# Side-chain changes in a minibinder directed at Arabidopsis SUMO3

## The target and its site

The target is the ubiquitin-like domain of small ubiquitin-related modifier 3 (SUMO3) from Arabidopsis thaliana, and the binder is a 72-residue miniprotein. All structures and binding effects described here are computational predictions, not measurements.

Target sequence: AHVILKVKSQDGDEVLFKNKKSAPLKKLMYVYCDRRGLKLDAFAFIFNGARIGGLETPDELDMEDGDVIDACRAMSGG

Starting binder sequence: PSAAEVRRSAVRTAKEAVEVKLGLPARLLRYERLSARRAVLIFQVGGRQVRVDALLDPDGDVVMIVIRPHPQ

Predicted complex (target, then binder):
Amino acid sequence: AHVILKVKSQDGDEVLFKNKKSAPLKKLMYVYCDRRGLKLDAFAFIFNGARIGGLETPDELDMEDGDVIDACRAMSGG
Amino acid sequence: PSAAEVRRSAVRTAKEAVEVKLGLPARLLRYERLSARRAVLIFQVGGRQVRVDALLDPDGDVVMIVIRPHPQ
């Protein structure tokens, strides 16, 4: 079973991902960073107000089609 | 998987993604495989057309989709 998720950043970038409900979200996070041309730690990924660490699955987070993950630039020096 | 299997899977995934994003039924107008990693699909959605750029993994499965307006 799969879920279609949106990843949206503050600069208006929006892409959709197909993720197995039982698979960790880390692949989505890596693919998004790679598409943006940024390092793997460039974004914090937020769902329902909580940061995703990457080992969580859509099943564990009760994600549904159309749910939005916010990709926020992870700032190390302001 | 065969080229036909990859196409059918990509069409199904892209149609689902377009319908999730836009909330309207999508009808495939065109499919084009650009490379091992990329395919383009054009859908009719209501009164407009949309372009889907799909990224494929090494197994031929769609992993990421970008949806854009497409002029007729």

The site centres on the target strand running from Glu14 to Lys18. On one side lies a helix bearing Lys27, Val31 and Arg35; on the other are His2, Ile4, Lys6 and the Asp65 loop. The binder's fourth strand pairs with the central target strand, and its first helix lies alongside. Every change is made in the binder, and each design is compared with the current lead, initially the starting sequence.

## The binder's loop, helix and pairing strand

The change p.Asp61Glu is predicted to be beneficial. Binder Asp61, in the loop before the fourth strand, has no stable contact with the target, whereas glutamate forms a salt bridge with target Lys18. The extra methylene probably brings the carboxylate within reach. This design becomes the current lead.

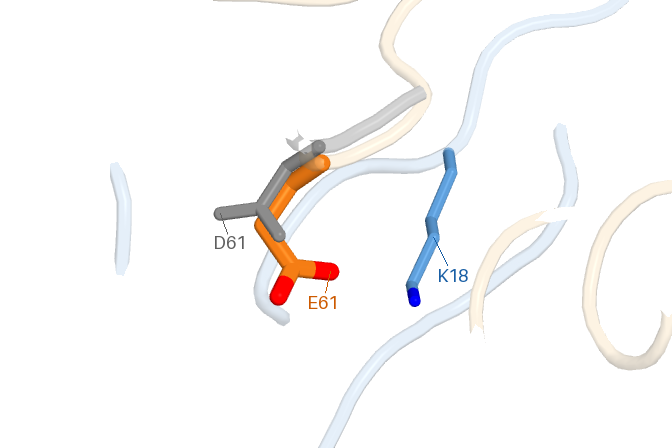
The p.Asp61Glu change near target Lys18, with the old side chain in gray, the new one in orange and target residues in blue. In every panel, a dashed line is a polar contact in that particular model; a bond that most other predictions lack is treated as absent in the text.

With p.Glu16Tyr/p.Val62Glu/p.Met64Phe, the design comes out far behind in the prediction. In the lead, the binder's helical Glu16 rests on target Ile4, loop residue Val62 grazes target Lys18, and strand residue Met64 nestles among target Val15, Phe17, Val31 and Arg35. The variant has no reliable binding mode, so its contacts cannot identify which change is responsible.

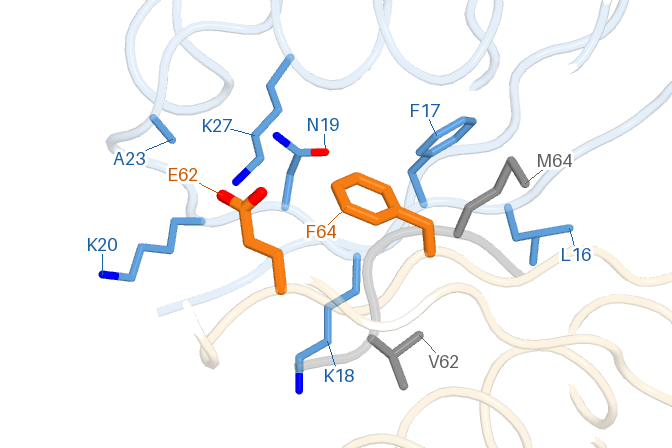
The p.Met64Phe and p.Val62Glu changes, with target residues including Phe17, Lys18 and Lys27.

The combination p.Glu16Asn/p.Leu55Lys/p.Met64Gln is predicted to be strongly deleterious, again without a dependable complex. Glutamine puts a polar amide into the largely hydrophobic pocket of binder Met64, while lysine replaces a third-strand leucine at the edge of target Val31, bringing positive charge toward target Arg35. Either could be costly, as could shortening binder Glu16.

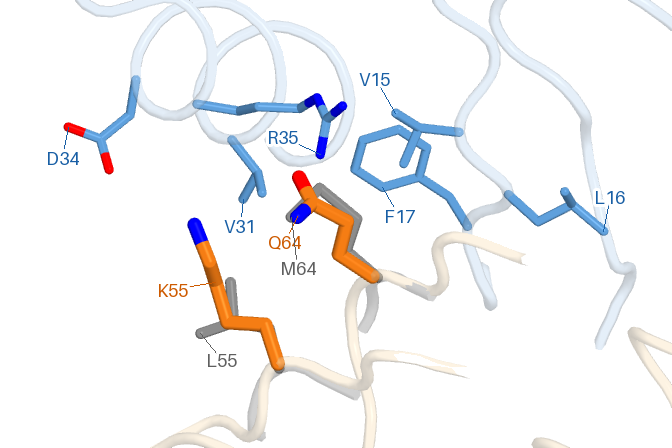
The p.Met64Gln and p.Leu55Lys changes, with target residues including Val15, Phe17, Val31 and Arg35.

On its own, p.Thr13Ile leaves the design far behind in the prediction. Thr13, in the binder helix, both packs against target Lys18 and hydrogen bonds to it. Isoleucine lacks the hydroxyl, but no credible placement is found for this variant, leaving the cause uncertain.

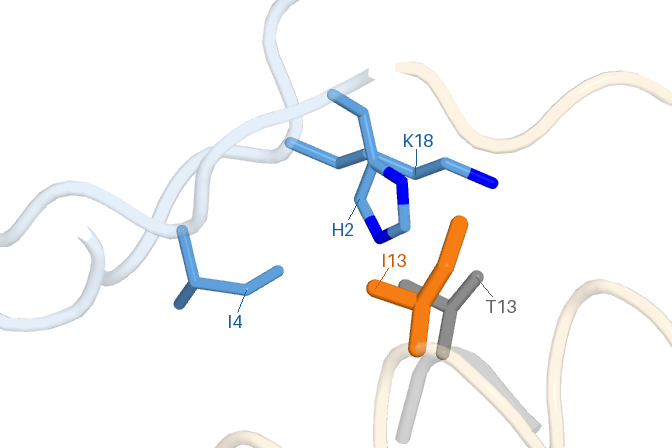
The p.Thr13Ile variant laid onto the earlier design's pose, with target His2, Ile4 and Lys18.

A strongly deleterious effect is predicted for p.Glu16Thr/p.Val62Trp/p.Val63Gln. Binder Thr16 still touches target Ile4, Gln63 keeps the backbone hydrogen bond to target Lys18, and Trp62 adds packing against target Lys27 and Val31. Binder Ile65 also settles against target Leu16, while binder Arg68 comes near the like-charged target Arg35. That repulsion may contribute, but these contacts hardly account for so large a loss.

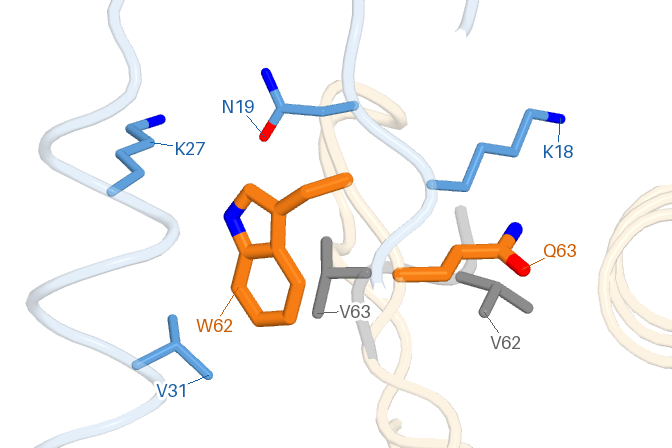
The p.Val63Gln and p.Val62Trp changes, with target Lys18, Asn19, Lys27 and Val31.

The single change p.Met64Tyr is predicted to be deleterious. Tyrosine meets the same target residues as methionine: Val15, Phe17, Val31 and Arg35. The difference is presumably one of fit, with a flexible thioether chain adapting to this pocket better than a rigid, hydroxyl-bearing ring.

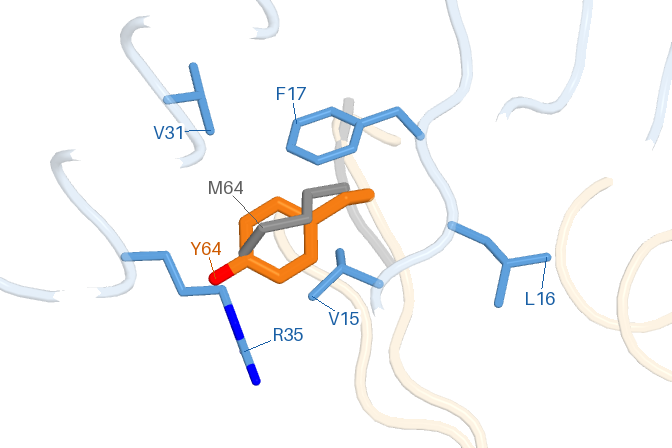
The p.Met64Tyr change among target Val15, Leu16, Phe17, Val31 and Arg35.

## The binder framework and the surface around target Ile4 and Leu16

The design carrying p.Ser9Asn/p.Tyr31Phe/p.Leu34Met comes out ahead in the prediction and becomes the current lead. Binder position 9 is in the helix and positions 31 and 34 are in the first strand; none holds a steady target contact before or after. Binder Ile65 does gain packing against target Leu16. An indirect adjustment of the fold is plausible, although no single change can be credited.

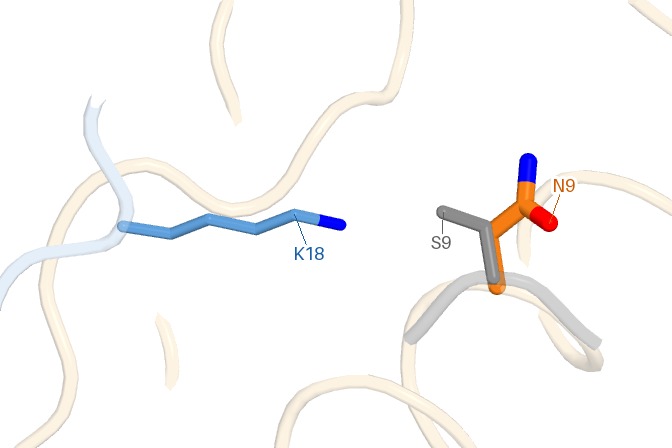
The p.Ser9Asn change, shown with target Lys18.

The set p.Glu16Asp/p.Lys21His/p.Ile65Val is predicted to be strongly deleterious. The shorter binder Asp16 no longer reaches target Ile4. In the same helix, His21 hydrogen bonds to target Lys6 and packs against Lys6, Glu14 and Leu16, but gives up lysine's salt bridge to target Glu14. Binder Val65 retains the backbone hydrogen bond to target Leu16 while losing the side-chain packing. The new histidine contacts apparently cannot offset these combined losses.

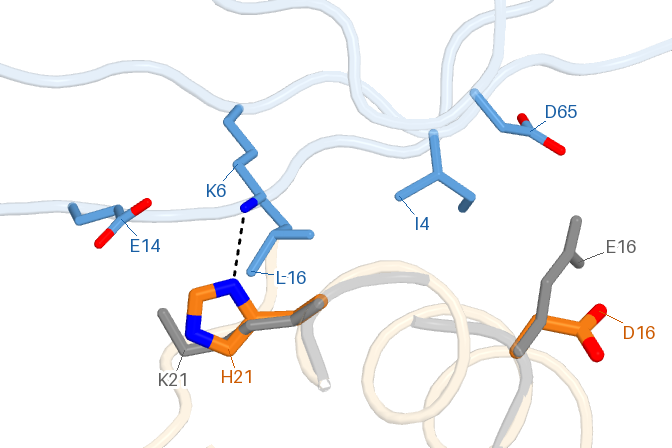
The p.Lys21His and p.Glu16Asp changes, with target Ile4, Lys6, Glu14, Leu16 and Asp65.

For p.Glu16Asp/p.Ala17Ile/p.Ile65Met, the prediction falls far behind the lead. Binder Asp16 again loses target Ile4, although Ile17 now packs against target Ile4 and Leu16, which alanine only brushes. Binder Met65 preserves both kinds of contact with target Leu16. Meanwhile, binder Thr13 parts from target Lys18, suggesting that added bulk may displace the helix.

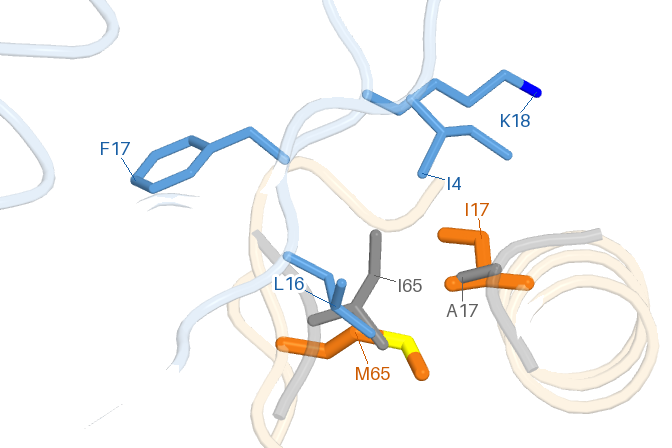
The p.Ile65Met and p.Ala17Ile changes, with target Ile4, Leu16, Phe17 and Lys18.

Introduced alone, p.Ile65Tyr is predicted to be strongly deleterious. Tyrosine keeps the backbone bond and packing with target Leu16, but the damage appears in the binder helix: Glu16 loses target Ile4, and Val20 loses target Ile4 and Asp65. The large ring probably wedges the helix away from the target.

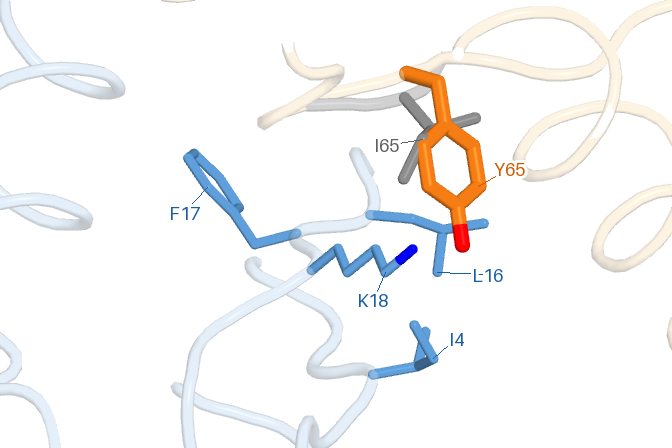
The p.Ile65Tyr change, with target Ile4, Leu16, Phe17 and Lys18.

The p.Val20Met design comes out behind in the prediction. Like valine, methionine at this binder helix position contacts target Ile4 and Asp65, and it extends to target Gly66. However, neighbouring binder Lys21 stops packing against target Leu16, so the longer chain may gain a peripheral contact at the expense of a central one.

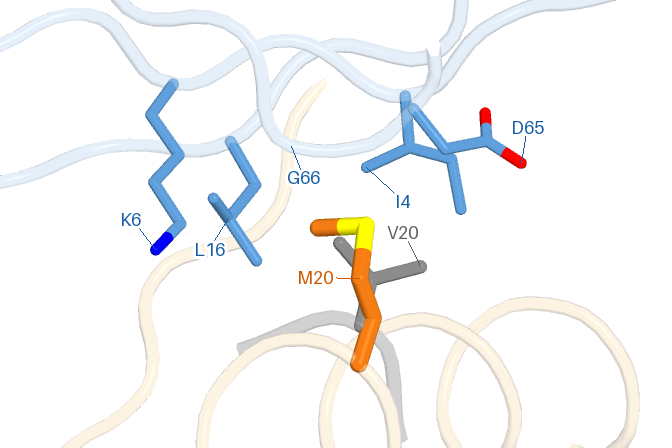
The p.Val20Met change, with target Ile4, Lys6, Leu16, Asp65 and Gly66.

Together, p.Val20Leu/p.Glu61Gln/p.Ile65Ala are predicted to be strongly deleterious, and no trustworthy complex emerges. They enlarge the binder residue on target Ile4, remove most of the side chain on target Leu16, and neutralise binder Glu61, which in this lead only skims target Lys18. Their individual contributions cannot be separated here.

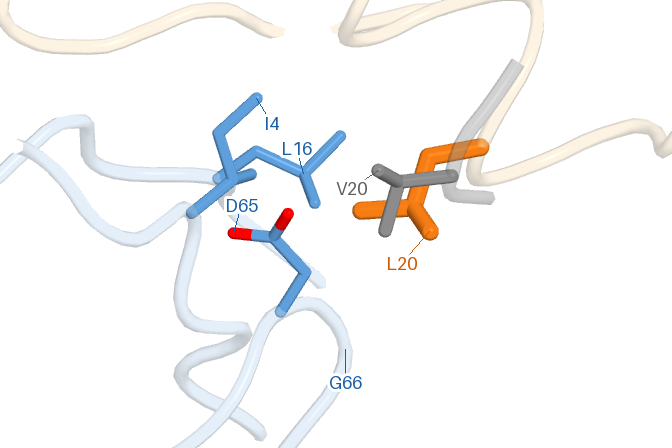
The p.Val20Leu change, with target Ile4, Leu16, Asp65 and Gly66.

## The paired strands and their flanks

The change p.Leu55Phe is predicted to be neutral. Binder Leu55 lies at the fringe of target Val31, whereas phenylalanine packs against target Arg35, a reasonable partner for an aromatic ring. Binder Arg12 also approaches target Lys18, and this pairing of like charges may cancel any gain. The lead is unchanged.

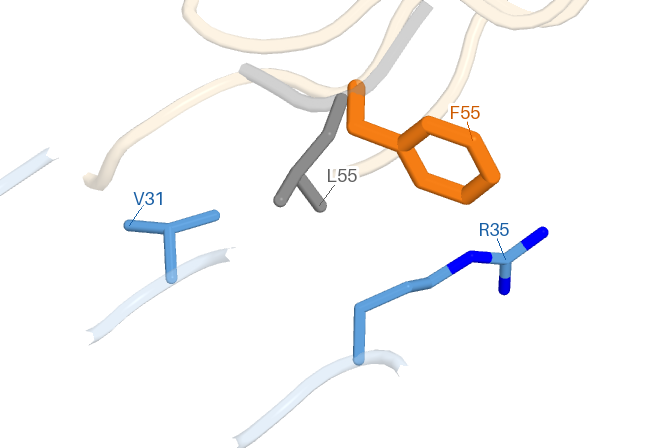
The p.Leu55Phe change beside target Val31 and Arg35.

With p.Lys21Arg/p.Val40Leu/p.Ile65Val, the design lands far behind in the prediction and lacks a reliable pose. Arginine keeps the charge that binder Lys21 offers target Glu14, but alters its shape, while binder Val40, in the second strand, has no lasting target contact. Valine at binder position 65 may again cover target Leu16 too poorly, though it is not tested alone.

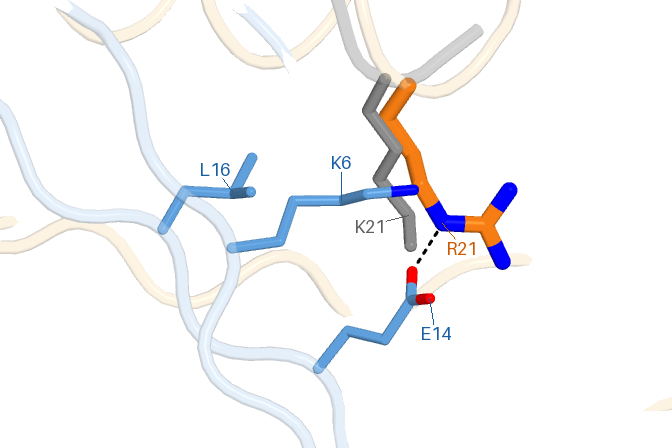
The p.Lys21Arg change, with target Lys6, Glu14 and Leu16.

A neutral effect is predicted for p.Val63Asp, which is not carried forward. Binder residue 63 exchanges its backbone hydrogen bond to target Lys18 for packing on target Val31 and a salt bridge to Arg35. Binder Glu16 moves from near the acidic target Asp65 to pair with target Lys18, and binder Leu55 meets target Arg35. Against this, binder Thr13 loses its hydrogen bond to target Lys18, and binder Val66 leaves target Val15. Gains and losses seem to balance.

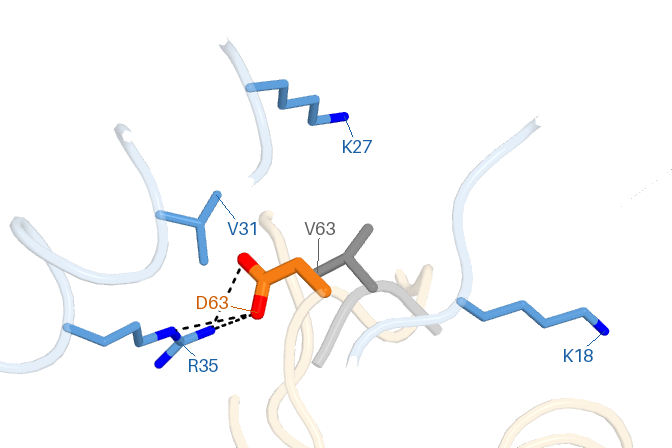
The p.Val63Asp change, with target Lys18, Lys27, Val31 and Arg35.

The combination p.Leu55Trp/p.Val66Lys/p.Arg68Lys is predicted to be deleterious. Binder Trp55 packs against target Arg35, Lys66 keeps valine's contact with target Val15 and adds a salt bridge to target Asp13, and Lys68 avoids arginine's repulsive approach to target Arg35. These contacts look favourable and do not explain the result; losing a strand-favouring valine is one possible cost.

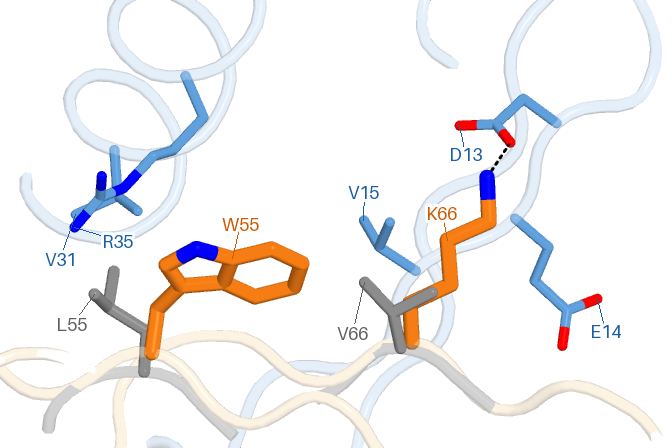
The p.Val66Lys and p.Leu55Trp changes, with target residues including Asp13, Val15, Val31 and Arg35.

By itself, p.Ile65Ala comes out far behind in the prediction, with no convincing docked arrangement. Alanine could still form the backbone hydrogen bond to target Leu16 but cannot supply isoleucine's packing. Strand pairing therefore seems to need hydrophobic support at this binder position.

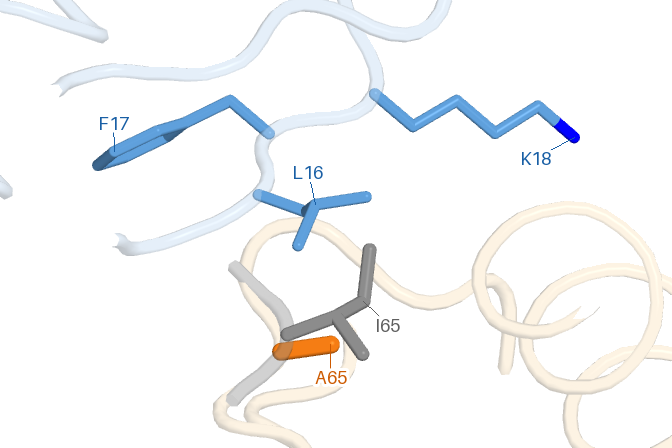
The p.Ile65Ala change, with target Leu16, Phe17 and Lys18.

Applied to the current lead, p.Thr13Ile is predicted to be beneficial and is retained. Isoleucine gives up threonine's hydrogen bond but still packs against target Lys18, while binder Glu61 regains its salt bridge to that lysine. Binder Glu16 adds packing on target His2, and binder Val63 on target Lys27. The same change fares very badly before p.Ser9Asn/p.Tyr31Phe/p.Leu34Met is present, so its effect appears to depend on that background, though the reversal may also reflect instability in the prediction.

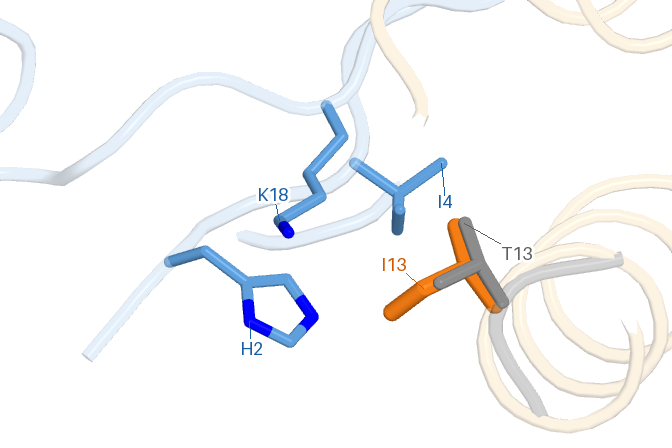
The p.Thr13Ile change, with target His2, Ile4 and Lys18.

## The complete interface

The best design overall carries p.Ser9Asn/p.Thr13Ile/p.Tyr31Phe/p.Leu34Met/p.Asp61Glu. It comes out far ahead of the starting binder in the prediction, with a confidently modelled interface.

Final binder sequence: PSAAEVRRNAVRIAKEAVEVKLGLPARLLRFERMSARRAVLIFQVGGRQVRVDALLDPDGEVVMIVIRPHPQ

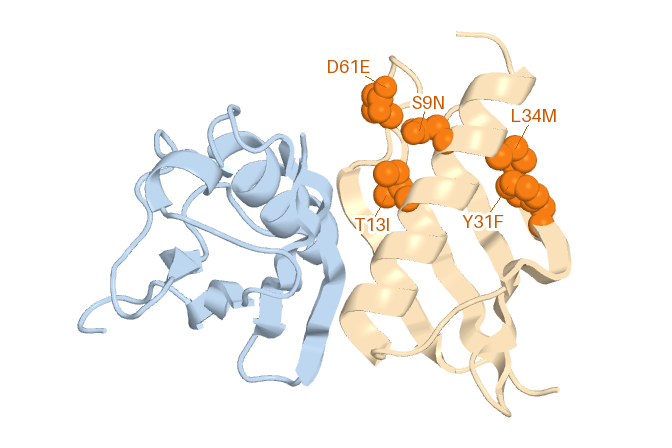
The whole final complex, with the target in pale blue, the binder in pale orange and side chains that differ from the start as orange spheres.

The predictions favour a binder strand that pairs with the backbone of target Leu16 and Lys18 and carries closely fitted hydrophobic side chains. Binder position 64 suits flexible methionine in the pocket formed by target Val15, Phe17, Val31 and Arg35. Position 65 suits isoleucine against target Leu16 and Phe17, with both alanine and tyrosine strongly disfavoured. Valines at binder positions 63 and 66 complete this surface.

In the binder helix, the predictions favour compact Val20 on target Ile4, long-reaching Glu16 toward target His2 and Ile4, and Lys21 opposite target Glu14, although the last two are only varied alongside other changes. Acidic binder residues Asp57 and Glu61 complement target Lys27 and Lys18, and Ile13 against target Lys18 is favoured only in the later framework. Binder positions 55 and 63 tolerate phenylalanine and aspartate, respectively, without predicted gain. The main things to avoid are shrinking the side chain on target Leu16, placing tyrosine in the methionine pocket, and adding bulk that may lift the helix, even when it creates new contacts.